Interviewer: What is the target?

Designer: A hydroxyacylglutathione hydrolase from Bdellovibrionota, possibly just one domain of it.

Interviewer: And the site?

Designer: It spans target helices bearing F60, E71 and R240, and loops bearing L13, H59, N133 and Y165. All structures and outcomes here come from computation, not experiment.

Interviewer: The target sequence is: MILVKTFYAYNDLRNYSYLIHDNHTDHAWVIDPFEAAPIIDYIKKNGLVLKGILNTHQHFDHIRGNAPLMEAFNAEVRKLKNAEKLKLSENFVLESLDTPGHTMDHQAFLWKQDNTPLALFSGDTLFNSGVGNCRGGGDVGSLYTTTKMLKELPKDTLLYPGHDYRLRNLEFALTVEPENKLIKDRIYELKNMSTEDLPAVSLEEEMKVNPFFRLDSAEIQHQLGMSADKDLFVKLRSMRDQW

The starting minibinder, our first template, is: HHFSEREFRRIQAILRALEQELLDLEAARRARRRSGSPSSPPERERARRDKRRIRQLEEILLELRELMYQGN

Modelled complex:
């Protein structure tokens, strides 16, 4: 059985780091480490072997834990090419996807069982109820193309983003889709939950509330006076940047 | 509170340079530890200076990113 351990950093940027390991092997991989100490403690307590460190991109808050983990375990950062598969166990792979937009070298990691996508480690490309900004060396046109590609993944794919921006993204989503009752319901639910304990959400559930997945919403198009295309996506991202 | 596009580009260039300096210092520190040889007094002083610089760079990088990206 493959397990995902989420580490929430409790920092102002609200970083998530992830550890993936198999119950049948002691092998583990870490994605976007921020605080190394709790990750090191987890690896040691569970008798795991750190096989590698993966980074979705090179912003410091996604690589901060690299050096301490490399030192503690003599581990290496793995740089994967687009579509390169990292074998996790007999039936499980992690596939790298180029996801330019937030940064132009950004990668997401698609976790598959027997060629079926289970989860996406999206970094700062796709968040719960939002997408990343492009002001840190990215391109919003590329982010639009990337977001379209990610929307075509199987709907039951679970999302593991780089930050907990869920509440803020839903509050923005409500401003452009005020009649969407699901957005209101989710805001209410989140106010009663701890960030570390939030469950992963499927892409199907994201399609119900994420305005960047909802360009075909008649309400969003009416609110902004625009058709469902690249220009609407760019406008939404610009509005979120100023919000 | 909001930076112009020109200001953002200038700050990003600074961030990239600081990130590269940090990576170089961390690589040098790791190389010293892998050598296994006892450190000389000049080597120990270099290591202390580099450690102070690493902590300074980490603080600056986090503060600037927090300032620029305020919740996305």

Take R65Q, E66K and Y69D together. Binder R65 hydrogen-bonds to target H59, E66 sits near target D12 and L13, and Y69 rests on target N133. Is binding preserved?

Designer: Preserved and improved, by prediction, so this becomes the template. Q65 touches target L13 and H59, K66 forms a salt bridge with target D12, and D69 hydrogen-bonds to target Y165, despite nearby target acids D61 and D124. No single mutation can take the credit.

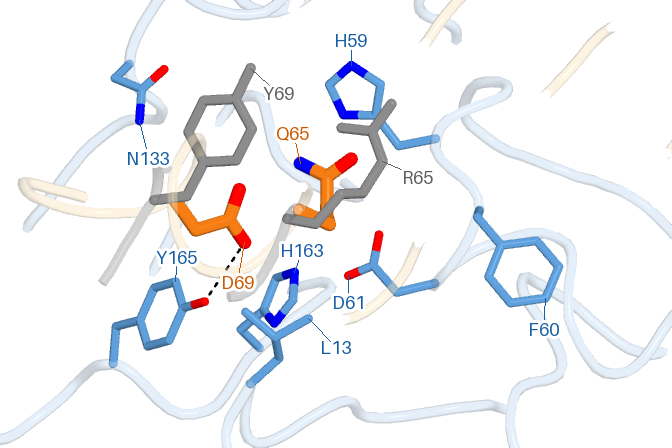
Y69D and R65Q near target L13, H59 and Y165, with old side chains gray, new ones orange and target residues blue. Only one of the repeated predictions is pictured each time, with dashes for its possible hydrogen bonds; the text counts only contacts that most of the models share.

Interviewer: Binder Q12 only grazes target R135, G136 and G137. Is Q12N stronger, weaker or unchanged?

Designer: A stronger binder, as modelled, and the new template. N12 settles against target G136, and binder E19 regains a hydrogen bond to the target F60 backbone. The shorter side chain probably fits this glycine-rich loop better.

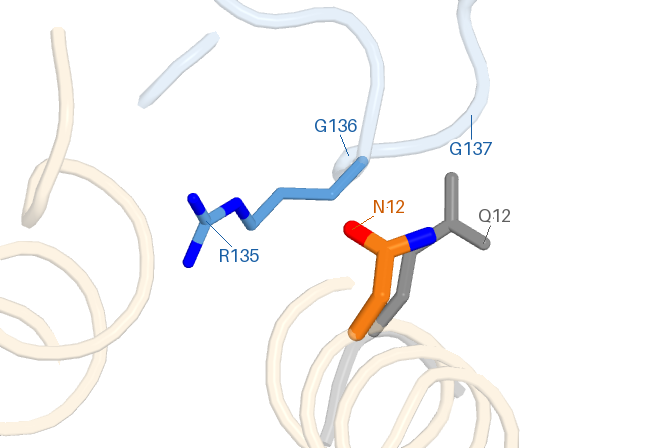
Q12N beside target R135, G136 and G137.

Interviewer: With that asparagine against target G136, is N12D worth it?

Designer: Not for binding; no change is expected. Aspartate keeps the contact, suggesting that size matters more than charge here.

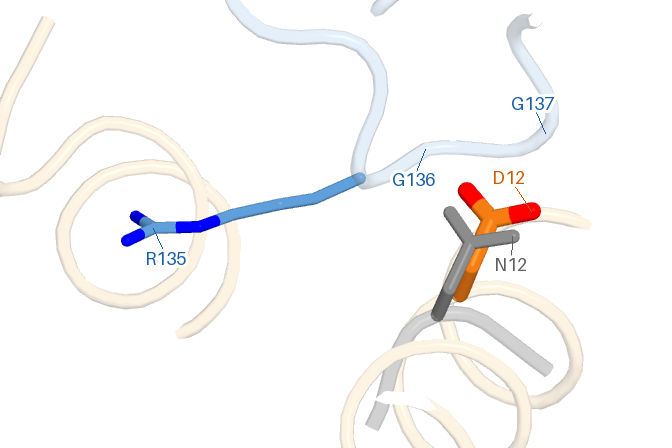
N12D beside target R135, G136 and G137.

Interviewer: What would E19D, R33Y and L67F do? Binder E19 bonds to target F60's backbone, R33 pairs with target E71, and L67 brushes target R135.

Designer: Weaken binding, the prediction says. None of the replacements holds a steady contact. Aspartate may be too short and tyrosine lacks the charge, but their effects can't be separated.

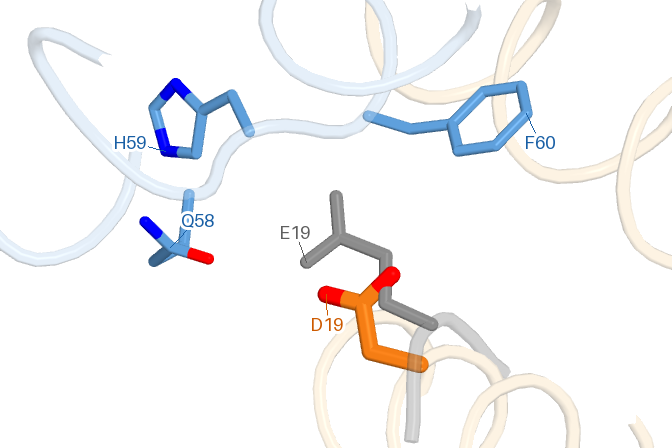
E19D near target Q58, H59 and F60.

Interviewer: Binder E19 and L61 meet target F60, and K66 pairs with target D12. True or false: E19D, L61K and K66H together change little.

Designer: False; predicted binding deteriorates sharply. D19 loses contact, H66 loses the salt bridge, and binder L22 leaves target F60. K61 still touches that ring, where a charge is plausibly unwelcome, though all three mutations are suspects.

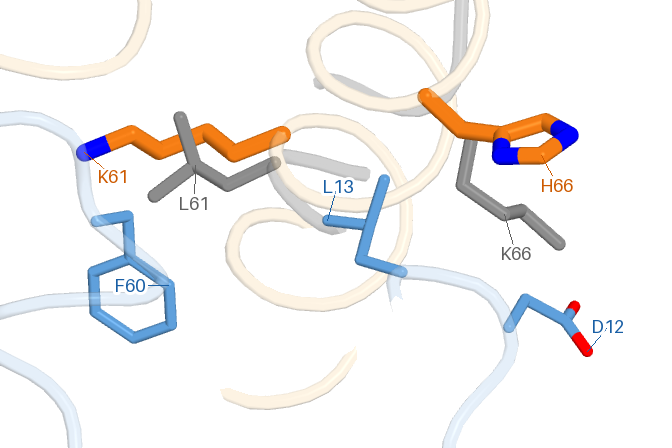
K66H and L61K with target D12, L13 and F60.

Interviewer: Binder G71 hydrogen-bonds through its backbone to target R237. Does binding survive G71D?

Designer: Yes, it is essentially preserved in the model. D71's backbone bonds to target R240 instead, so the tail seems able to rearrange.

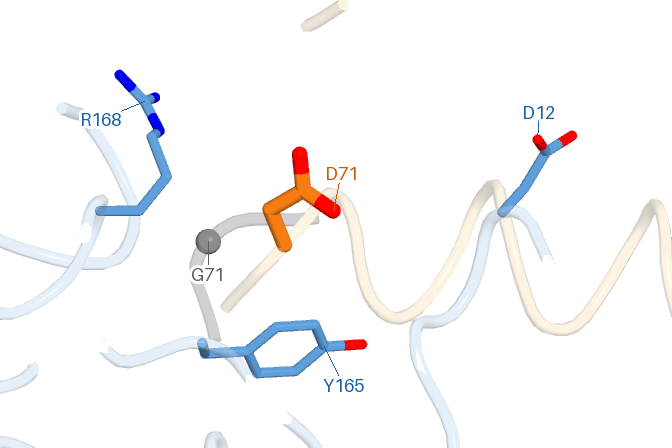
G71D near target D12, Y165 and R168, with the old binder overlaid on the new pose.

Interviewer: Binder Q65 lies against target L13 and H59. Where do you sort Q65N?

Designer: Under no predicted change. N65 only skims target L13, F60 and D61, so glutamine's closer contact looks dispensable.

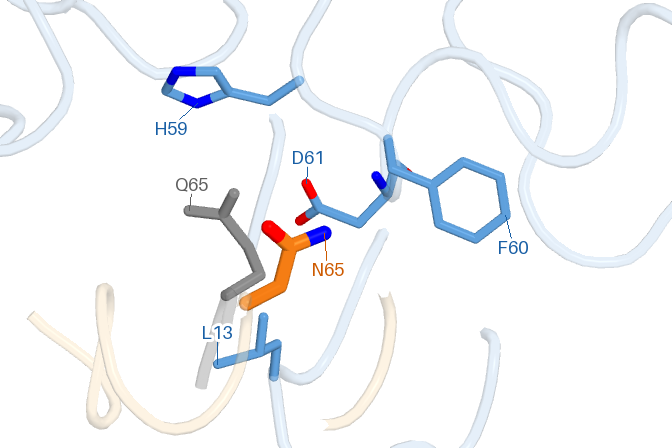
Q65N among target L13, H59, F60 and D61.

Interviewer: Are R16L, L23T and E58V worth making together? Binder R16 hydrogen-bonds to target H59, L23 grazes target I63, and E58 leans on target F60.

Designer: Probably not; binding is predicted to fall. L16 and T23 have no stable contacts, while V58 still touches target F60. Threonine and valine are relatively poor helix formers, which might contribute, but the cause is unresolved.

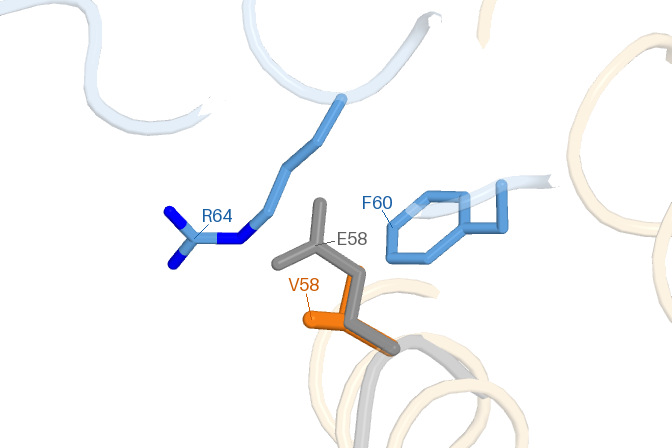
E58V beside target F60 and R64.

Interviewer: Binder L22 also touches target F60. What do you expect from L22Y?

Designer: Stronger predicted binding, and it becomes the template. Y22 keeps that contact, and binder G71 adds a backbone bond to target R240. An aromatic ring probably covers the target's phenylalanine better.

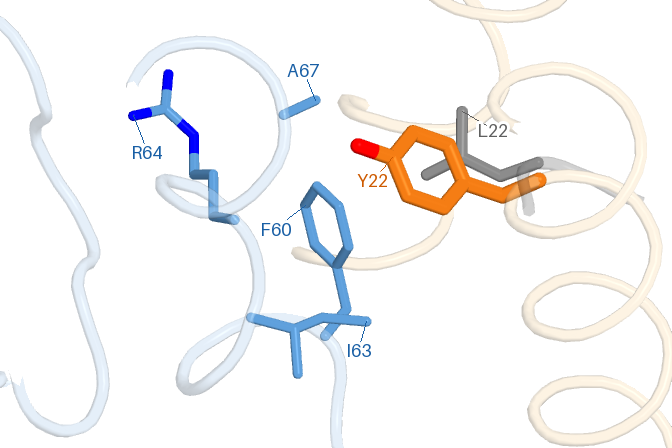
L22Y with target F60, I63, R64 and A67.

Interviewer: Binder R34 forms a salt bridge with target E76. True or false: R34K makes little difference.

Designer: True, as computed. Lysine keeps the bridge, so either positive side chain seems to serve.

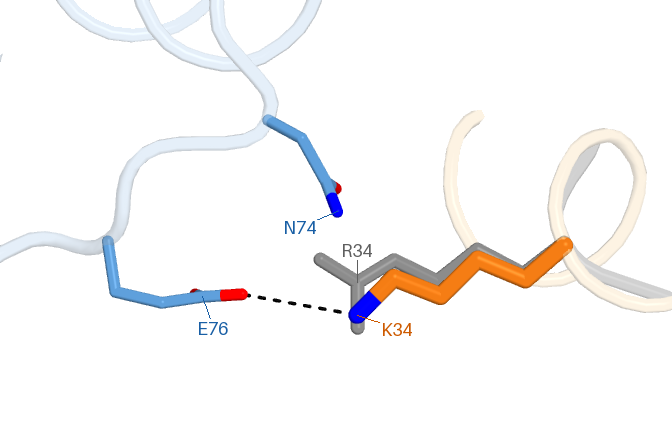
R34K near target N74 and E76.

Interviewer: Binder L62 nestles against target F34 and F60. Is binding preserved with L62I?

Designer: Essentially, by prediction. Isoleucine touches both rings plus target D61, presumably offering a similar hydrophobic surface.

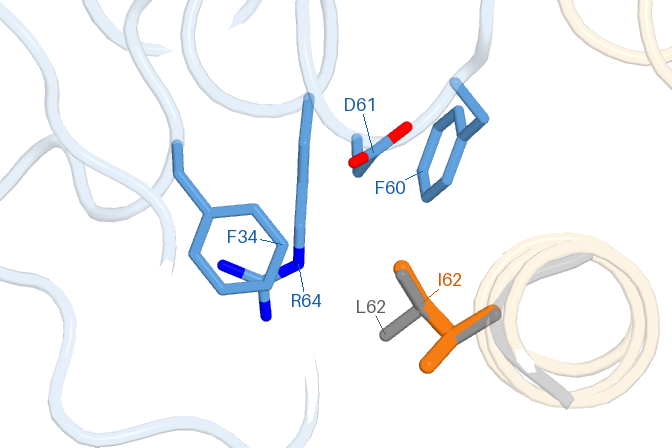
L62I among target F34, F60, D61 and R64.

Interviewer: Back to binder R16, bonded to target H59. Is R16N stronger, weaker or unchanged?

Designer: Unchanged in the model. N16 makes no lasting contact, and binder E19 loses its bond to target F60. Neither bond seems essential, so losing R16's alone is unlikely to explain the R16L mutant.

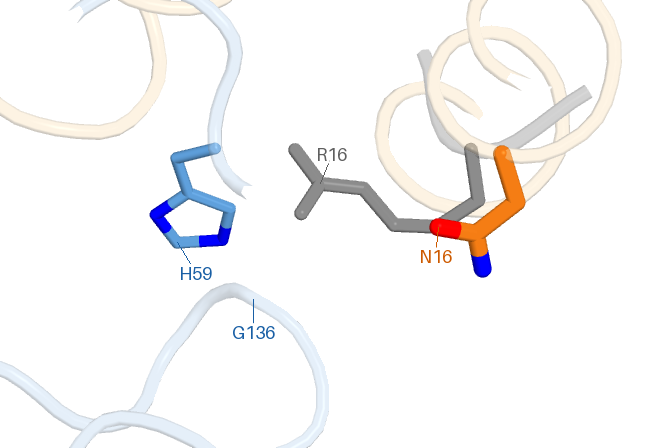
R16N near target H59 and G136.

Interviewer: Binder R29 has no regular partner in this template. Is R29V worthwhile?

Designer: No change in binding is expected. Valine finds no partner either, which probably explains it.

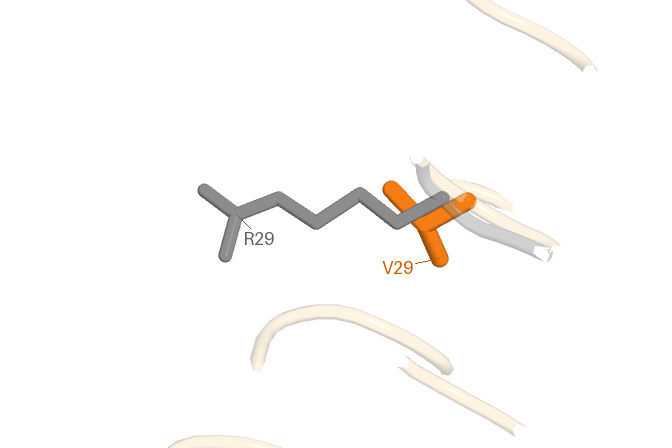
R29V, with no target residue near enough to draw.

Interviewer: Binder N72 hydrogen-bonds to target N133 and R240 and touches target Y165. What would N72T do?

Designer: Probably nothing to predicted binding. T72 bonds to target N133 and R237 and rests against target R240, apparently trading one polar arrangement for another.

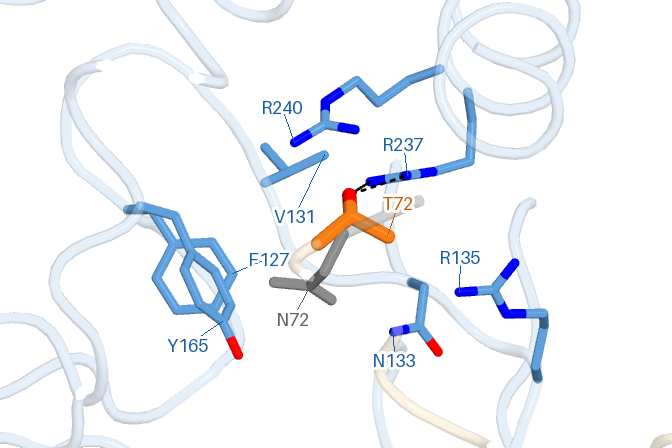
N72T near target N133, Y165, R237 and R240.

Interviewer: Binder E26 brushes target A67, R33 pairs with target E71, and D69 bonds to target Y165. True or false: combining E26F, R33T and D69L changes little.

Designer: False; modelled binding drops steeply. F26 meets target A67 and M70, but T33 loses its bridge, although binder R29 picks up target E71. L69 keeps target L13 without the hydrogen bond. Leucine may suit that polar pocket poorly, but it isn't tested alone.

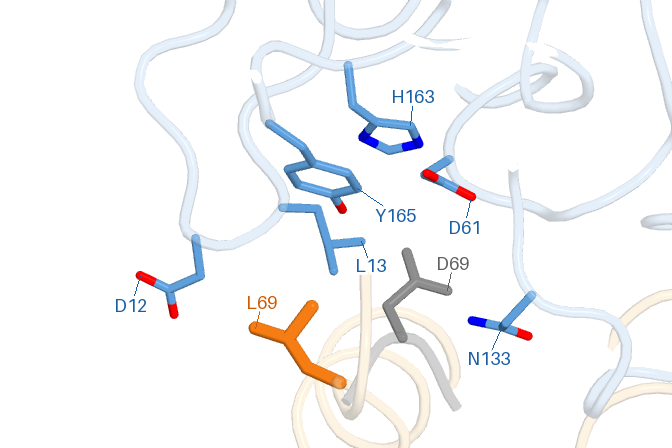
D69L among target L13, D61, N133 and Y165.

Interviewer: Binder K66 bridges to target D12 and touches target L13. Is binding preserved on reverting with K66E?

Designer: Yes, essentially, in the prediction. E66 still touches target L13 but faces a like charge, and binder D69 switches its bond from target Y165 to N133. The bridge apparently adds little, so the first mutant's gain may owe more to its other mutations.

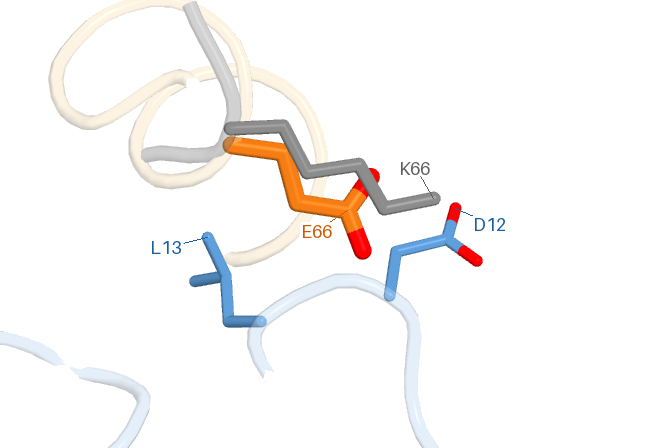
K66E beside target D12 and L13.

Interviewer: And K66R, replacing that same bridging lysine: which bin?

Designer: No predicted change. Arginine keeps the bridge and the contact with target L13, consistent with a tolerant position.

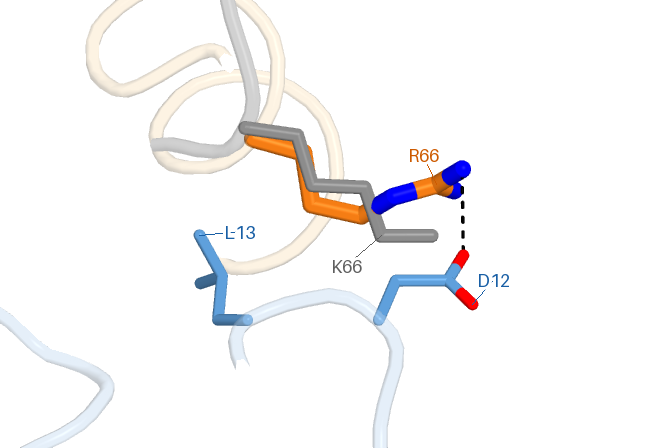
K66R beside target D12 and L13.

Interviewer: Binder L61 sits against target F60. Is L61F worth it?

Designer: Probably not; a large loss of binding is predicted. F61 still meets the ring, but binder R16 and Q65 lose target H59, and E19 loses its backbone partner. The bulkier residue may displace the helices. Given the L61K mutant too, this spot seems to need leucine's particular fit.

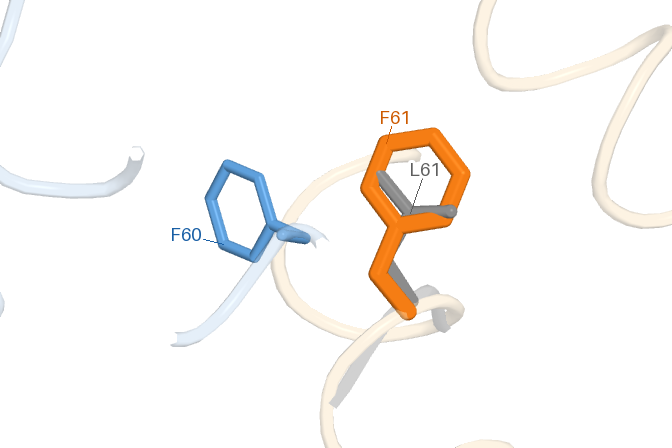
L61F against target F60.

Interviewer: Which design comes out best?

Designer: The template carrying Q12N, L22Y, R65Q, E66K and Y69D. Its predicted binding is far better than the start's, with a confidently modelled interface.

Its sequence is: HHFSEREFRRINAILRALEQEYLDLEAARRARRRSGSPSSPPERERARRDKRRIRQLEEILLELQKLMDQGN

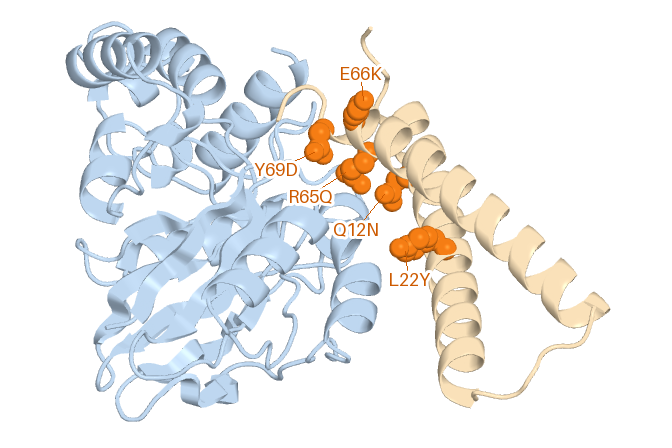
The final complex, target pale blue and binder pale orange, with side chains changed from the start as orange spheres.

Interviewer: So what does this target want?

Designer: The predictions favor a snug hydrophobic cluster around target F60: tyrosine at binder position 22, leucine at 61, and leucine or isoleucine at 62. They favor a short asparagine or aspartate at binder 12, against target G136. Binder E19, R33 and D69 are sensible to keep, though that evidence comes only from combined mutations. Binder 16, 29, 34, 65, 66, 71 and 72 each tolerate at least one substitution. Above all, the predictions argue against phenylalanine, and possibly lysine, at binder 61: an aromatic side chain that helps at one position beside target F60 can hurt at another.